The target is an NADPH-dependent FMN reductase-like domain-containing protein.

Target sequence: MKILAISGSARKVSTNTALLKAMRDIAPSSIEFTVFDQINNLPIFSPDNEGEKTPTVVEDFIKSVSASDGIIISSPEYIRCIPGGLKNAIDWMVSRTEIIDKPIILVHASSRGDDMLVSLRRVLSTVSSNFFEDLFLRFSLLSKSPEQIFEMLHTEEYKSQITPFLLSFVSEIQKYKDQLE

Starting minibinder: RRRDELTPLEERTVRKLLKNFDAPDELFNLLKEAVRRGGGPSAQDIRDFLEEKDASYEDARIVMAILRYLLERRR

Co-folded model of the target and the binder:
Amino acid sequence: MKILAISGSARKVSTNTALLKAMRDIAPSSIEFTVFDQINNLPIFSPDNEGEKTPTVVEDFIKSVSASDGIIISSPEYIRCIPGGLKNAIDWMVSRTEIIDKPIILVHASSRGDDMLVSLRRVLSTVSSNFFEDLFLRFSLLSKSPEQIFEMLHTEEYKSQITPFLLSFVSEIQKYKDQLE
Amino acid sequence: RRRDELTPLEERTVRKLLKNFDAPDELFNLLKEAVRRGGGPSAQDIRDFLEEKDASYEDARIVMAILRYLLERRR
């Protein structure tokens, strides 16, 4: 089972990226868990650049989406909204078939950011028929360094929440795959 | 199996993706007929419908992606 985890942060040091990397380390060995933390490398979407003109870095990103069985997104809130880089990545995918039925869930690294979450849920339900809104995990991590996040999430208190959450997502992906027959 | 009809999964997929569109039932019927053999609307016919309805660029991108998704499953 291949999971692509996307950090919506434009920053090199990010609680969202640290959350996803800790989840990668905790993930059961049956899950090939990859973290994409380079969202700010995608050029700004333009309709003029779709199709044959699609930049190589965008095609490589979409290939990683296509190769995954499911996607996990963790994003900060920039100015009450979805970060521009993450929205831009989604803009590139809207015209692509790779996202249409892709299983997608969210995790969140803050007790804040509800305006962003409302917007992101709306956007994701628009682009994928398999956005699982009710499968959601949230931690309050904003005051913590990446090292503190790693240590905290590896305690039994947090692993006992993360592992079942990931297995629930695998179960939903498998249910969808069984319907493809 | 009838390849000229939407499967139950495909119907659910298309209806979910169209639910917030202005004319979701008309678009659903166009997409459904586009996969039927023997004279259904072409991709250009669907683009013409979207233009006639003054659909946004984004809405047109979504509908055309759904059409390609359905057609790719039939190759």

All structures here, and all gains, losses and ties in binding, are computed rather than measured.

## Trial 1: positions 61, 65 and 68

Entry for R61A, A65N and R68K; relative to the starting design, predicted binding improves. On binder helix 4, Ala65 meets only target Ser95, whereas Asn65 hydrogen-bonds to the target backbone at Val94, Arg96 and Thr97 and reaches Ile100. Removing the binder's arginines gives up a salt bridge to target Glu50 and bonds to the target backbone at Asp91 and Ser95. The new amide plausibly outweighs these losses, though its effect is not isolated. All three substitutions carry forward.

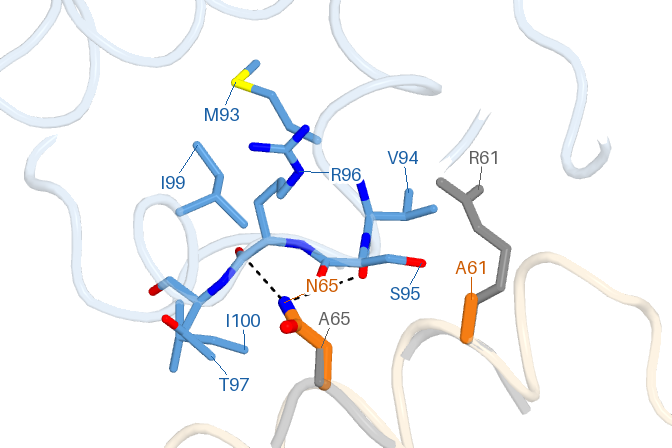
A65N and R61A beside target Val94 to Thr97, with old side chains gray, new ones orange and target residues blue. These views use one predicted model apiece and draw its polar contacts as dashes; the text follows the consensus of the predictions, so the two can differ.

## Trial 2: position 21

The modelled interface after F21L is plausibly as stable as before. Neither side chain at this binder loop position keeps a lasting contact with the target. The running best retains Phe21.

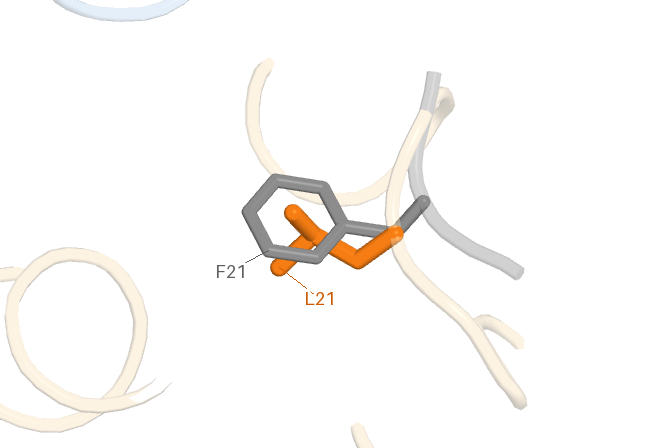
F21L, with no target residue near enough to draw.

## Trial 3: position 45

I'd call D45A about neutral for predicted binding. This site on binder helix 3 makes no consistent target contact, with or without its charge. Asp45 stays.

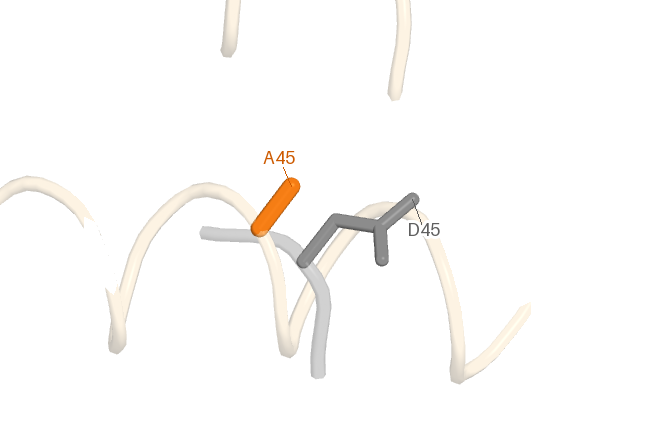
D45A, with no target residue in drawing range.

## Trial 4: position 65

The N65R substitution reduces predicted affinity for the target. Binder Arg65 still bonds to the target backbone at Val94 and Arg96, and adds Thr126 and Val127, but loses Thr97. Binder Leu17 also loses contact with target Val127. The longer side chain seems to fit less well despite its new hydrogen bonds, and Asn65 stays.

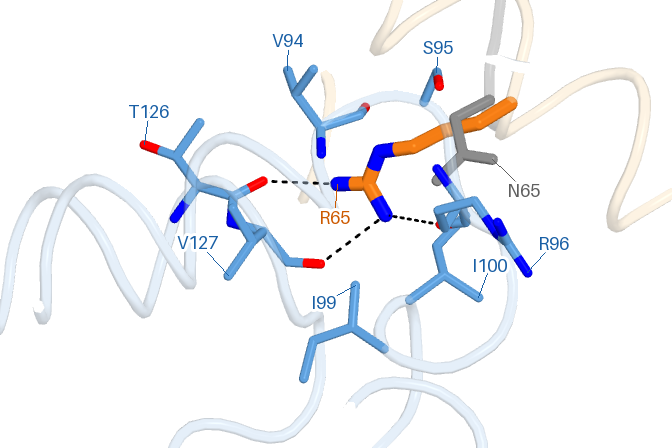
N65R among target Val94, Arg96, Thr126 and Val127.

## Trial 5: positions 42 and 62

Change: S42G and I62A. Predicted effect on the binder's hold on the target: tighter. Binder position 42, on helix 3, has no lasting target contact either way. On helix 4, Ala62 only grazes target Val94, where isoleucine rests against it, while binder Asn20 gains a hydrogen bond to target Thr126 and binder Phe21 settles against the same threonine. Less bulk may let that loop approach, but the substitutions are not tested separately. Both carry forward.

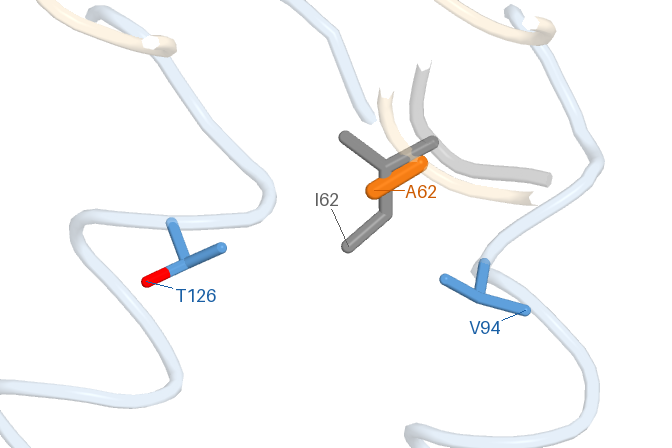
I62A with target Val94 and Thr126.

## Trial 6: position 13

Under T13M, computed binding to the target is improved. On binder helix 1, both threonine and methionine lie against target Ser129, and binder Lys16 loses its packing there. These contacts do not explain the gain, although later models also show Met13 reaching target Asp101. Met13 joins the running best.

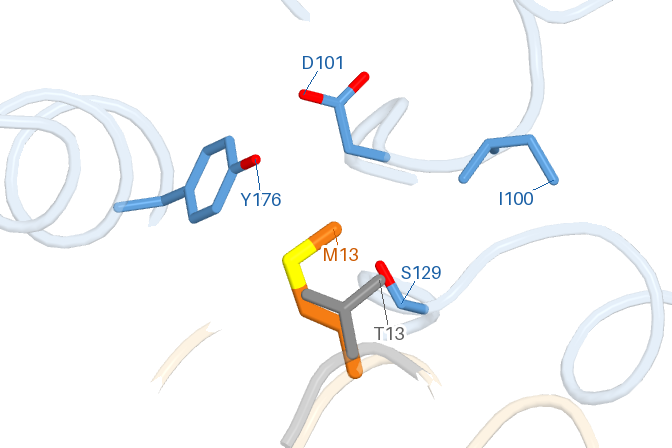
T13M near target Ile100, Asp101, Ser129 and Tyr176.

## Trial 7: position 65

Entry for N65F; relative to the running best, predicted binding deteriorates sharply. The binder can no longer be placed reliably on the target. A phenyl ring cannot reproduce the hydrogen bonds from binder Asn65 to the target backbone, and it may also crowd the site. Asn65 stays.

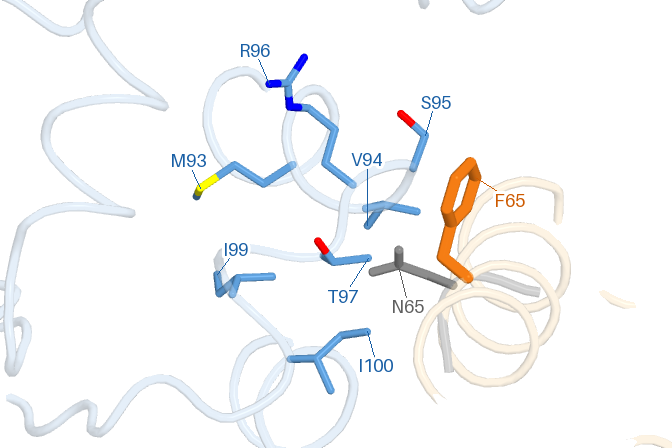
N65F beside target Val94 to Thr97 and Ile100.

## Trial 8: position 17

The modelled interface after L17F is plausibly much less stable. On binder helix 1, Leu17 nestles among target Ile100, Val127, Ser128 and Ser129. Phenylalanine keeps these neighbours and adds target Thr126, while the bond from binder Asn20 to target Ser125 shifts to that residue's backbone. The contacts alone do not explain so large a loss; the ring may be too bulky for the space. Leu17 stays.

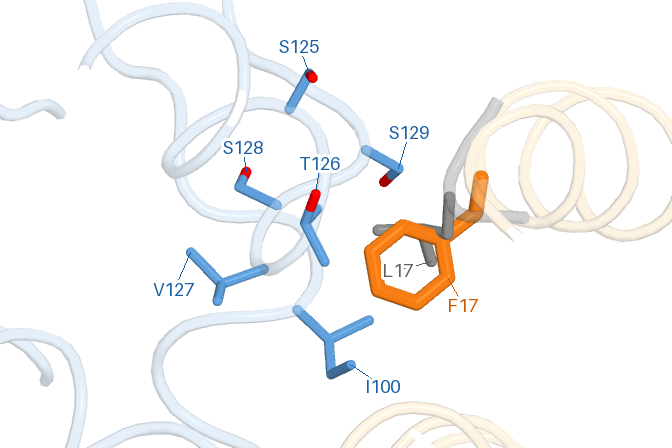
L17F with target Ile100 and Ser125 to Ser129.

## Trial 9: positions 62, 65 and 68

I'd call A62I, N65A and K68R together a heavy loser for predicted binding. These restore starting residues on binder helix 4. Ile62 regains contact with target Val94 and Arg68 bonds to the backbone of target Ser95, but Ala65 forfeits the asparagine's hydrogen bonds. Binder Leu17 and Glu72 also lose packing against target Ile100 and Thr97, respectively. The missing amide is a plausible contributor, though not isolated. None is kept.

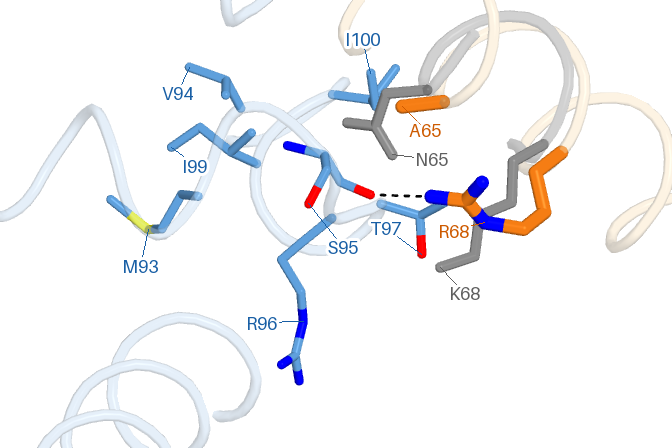
N65A and K68R beside target Val94 to Thr97.

## Trial 10: position 65

The N65L substitution greatly reduces predicted affinity, and no dependable bound arrangement emerges. Leucine is close to asparagine in size, but its side chain cannot hydrogen-bond to the target backbone. Taken with the other variants, this suggests that binder position 65 needs both polarity and compactness. Asn65 stays.

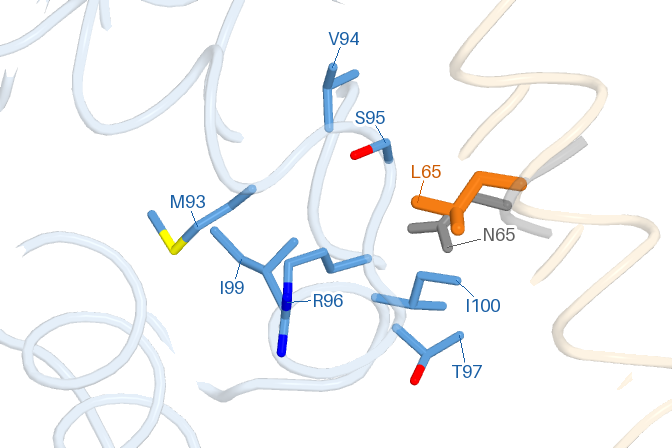
N65L near target Val94, Arg96, Thr97 and Ile100.

## Trial 11: positions 20, 57 and 73

Change: N20E, Y57S and R73E. Expected effect on the binder's hold: far looser, with its placement uncertain. In the running best, binder Asn20 bonds to target Ser125 and Thr126, binder Tyr57 lies against target Pro47 and bonds to target Glu50, and binder Arg73 skims target Leu180. Serine is probably too short to replace the tyrosine, but the blame cannot be apportioned. None is kept.

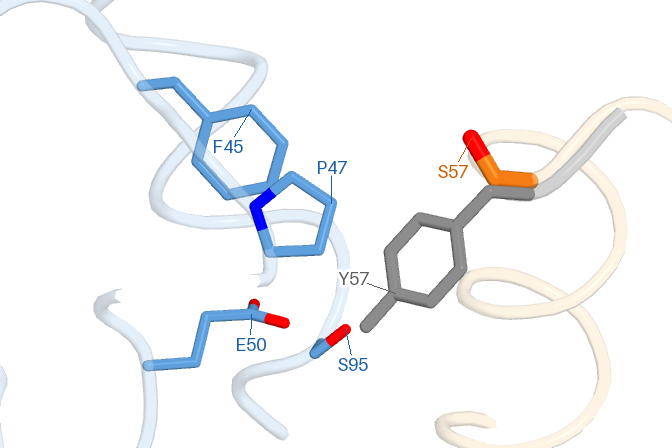
Y57S laid onto the earlier design's pose, near target Phe45, Pro47 and Glu50.

## Trial 12: position 20

Under N20A, predicted binding to the target is impaired. Alanine in this binder loop still meets target Thr126 but loses the hydrogen bonds to it and to Ser125, and binder Leu17 loses contact with target Val127. The amide plausibly anchors this edge of the interface. Asn20 stays.

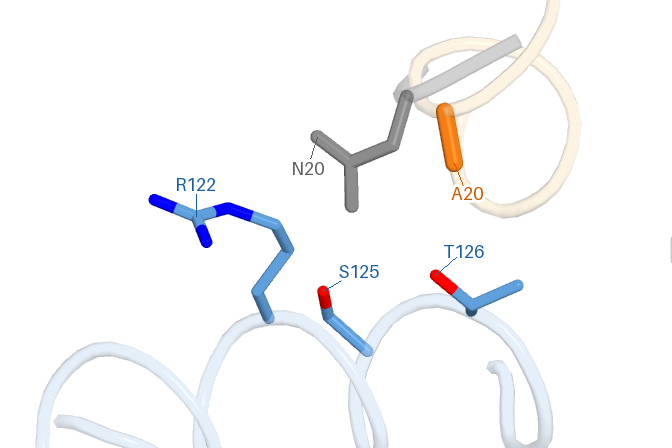
N20A with target Arg122, Ser125 and Thr126.

## Trial 13: position 58

Entry for E58S; relative to the running best, computed binding improves. On binder helix 4, Glu58 brushes target Phe45 and Val94. Serine only grazes Val94, and binder Ala61 now rests against that valine. Removing a long, charged side chain beside a hydrophobic patch may let the helix seat better. Ser58 carries forward.

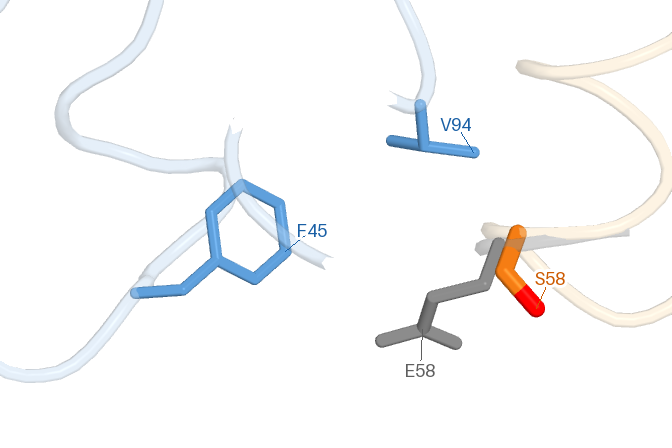
E58S beside target Phe45 and Val94.

## Trial 14: positions 20, 66 and 68

After N20D, I66F and K68T, the modelled interface is plausibly far less stable, and no trustworthy complex emerges. In the binder, Asp20 lacks the amide donor available to target Ser125 and Thr126, Phe66 adds bulk near target Ile100, and Thr68 shortens a side chain that lies against target Thr97. Any of these could contribute. None is kept.

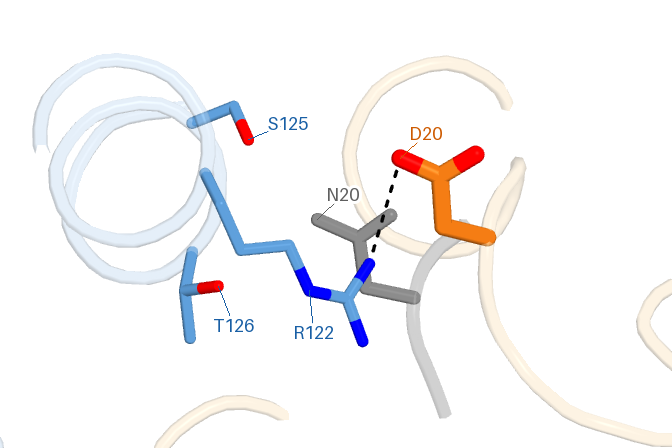
N20D near target Arg122, Ser125 and Thr126.

## Trial 15: positions 13, 58 and 68

I'd call M13D, S58V and K68E a losing set for predicted binding. Binder Asp13 keeps target Ser129 but loses target Asp101, whose like charge may repel it. Binder Val58 lies against target Phe45 and Val94, and binder Glu68 still meets target Thr97. Elsewhere, binder Lys16 gains a bond to the backbone of target Ser129, while binder Tyr57 and Ala61 lose their contacts with target Glu50 and Val94, respectively. The effects cannot be separated, and the running best stands.

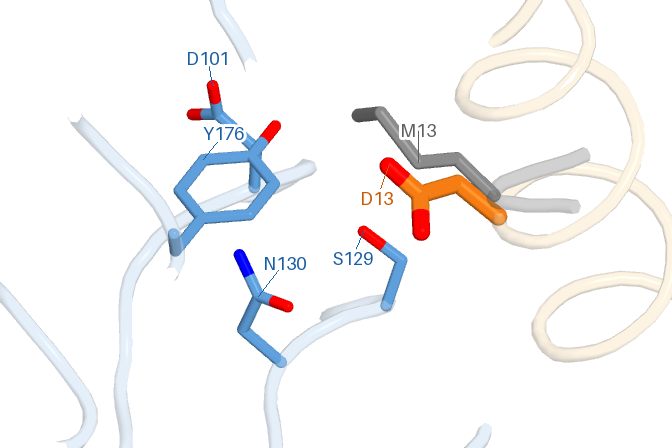
M13D with target Asp101, Ser129, Asn130 and Tyr176.

## Trial 16: position 16

The K16S substitution is roughly neutral with respect to predicted affinity. Either residue on binder helix 1 makes only glancing contact with target Ser125 and Ser129, so little seems to be at stake. Lys16 stays.

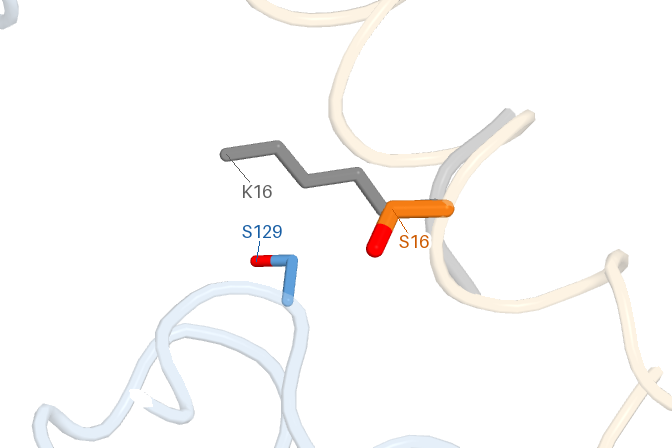
K16S beside target Ser129.

## The overall best

The best design carries T13M, S42G, E58S, R61A, I62A, A65N and R68K. It is predicted to bind far better than the start, and its interface is modelled with confidence.

Final sequence: RRRDELTPLEERMVRKLLKNFDAPDELFNLLKEAVRRGGGPGAQDIRDFLEEKDASYSDAAAVMNILKYLLERRR

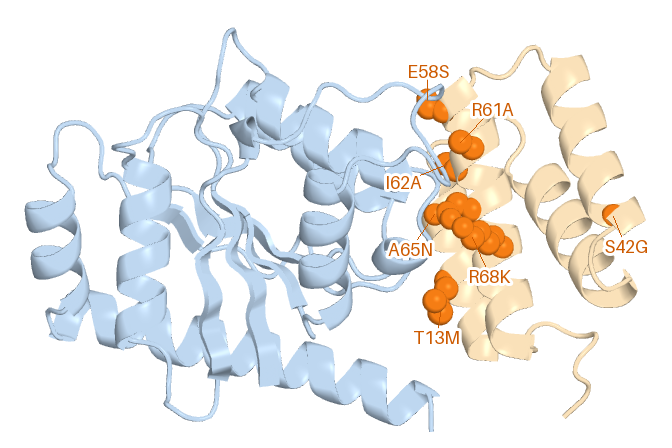
The final complex, with the target pale blue, the binder pale orange and side chains that differ from the start as orange spheres.

## What this target wants

The predictions favor compact amides at binder positions 65 and 20. Asn65 bonds to the target backbone at Val94, Arg96 and Thr97, and Asn20 bonds to target Ser125 and Thr126. They also favor leucine at binder position 17, against target Ile100 and Val127, and methionine at 13, against target Asp101 and Ser129. Facing target Val94, small residues fare well at binder positions 58, 61 and 62, though only Ser58 is tested alone.

Other modelled contacts persist from the start without an individual test: binder Tyr57 with target Pro47 and Glu50, binder Tyr69 and Glu72 around target Thr97, and binder Leu9 with target Tyr176 and Gln179.

The predictions argue against hydrophobic residues or arginine at binder position 65, phenylalanine at 17, and removing the amide at 20. Fit appears to matter more than reach: binder Arg65 and Phe17 both touch new target residues, yet both lower predicted affinity.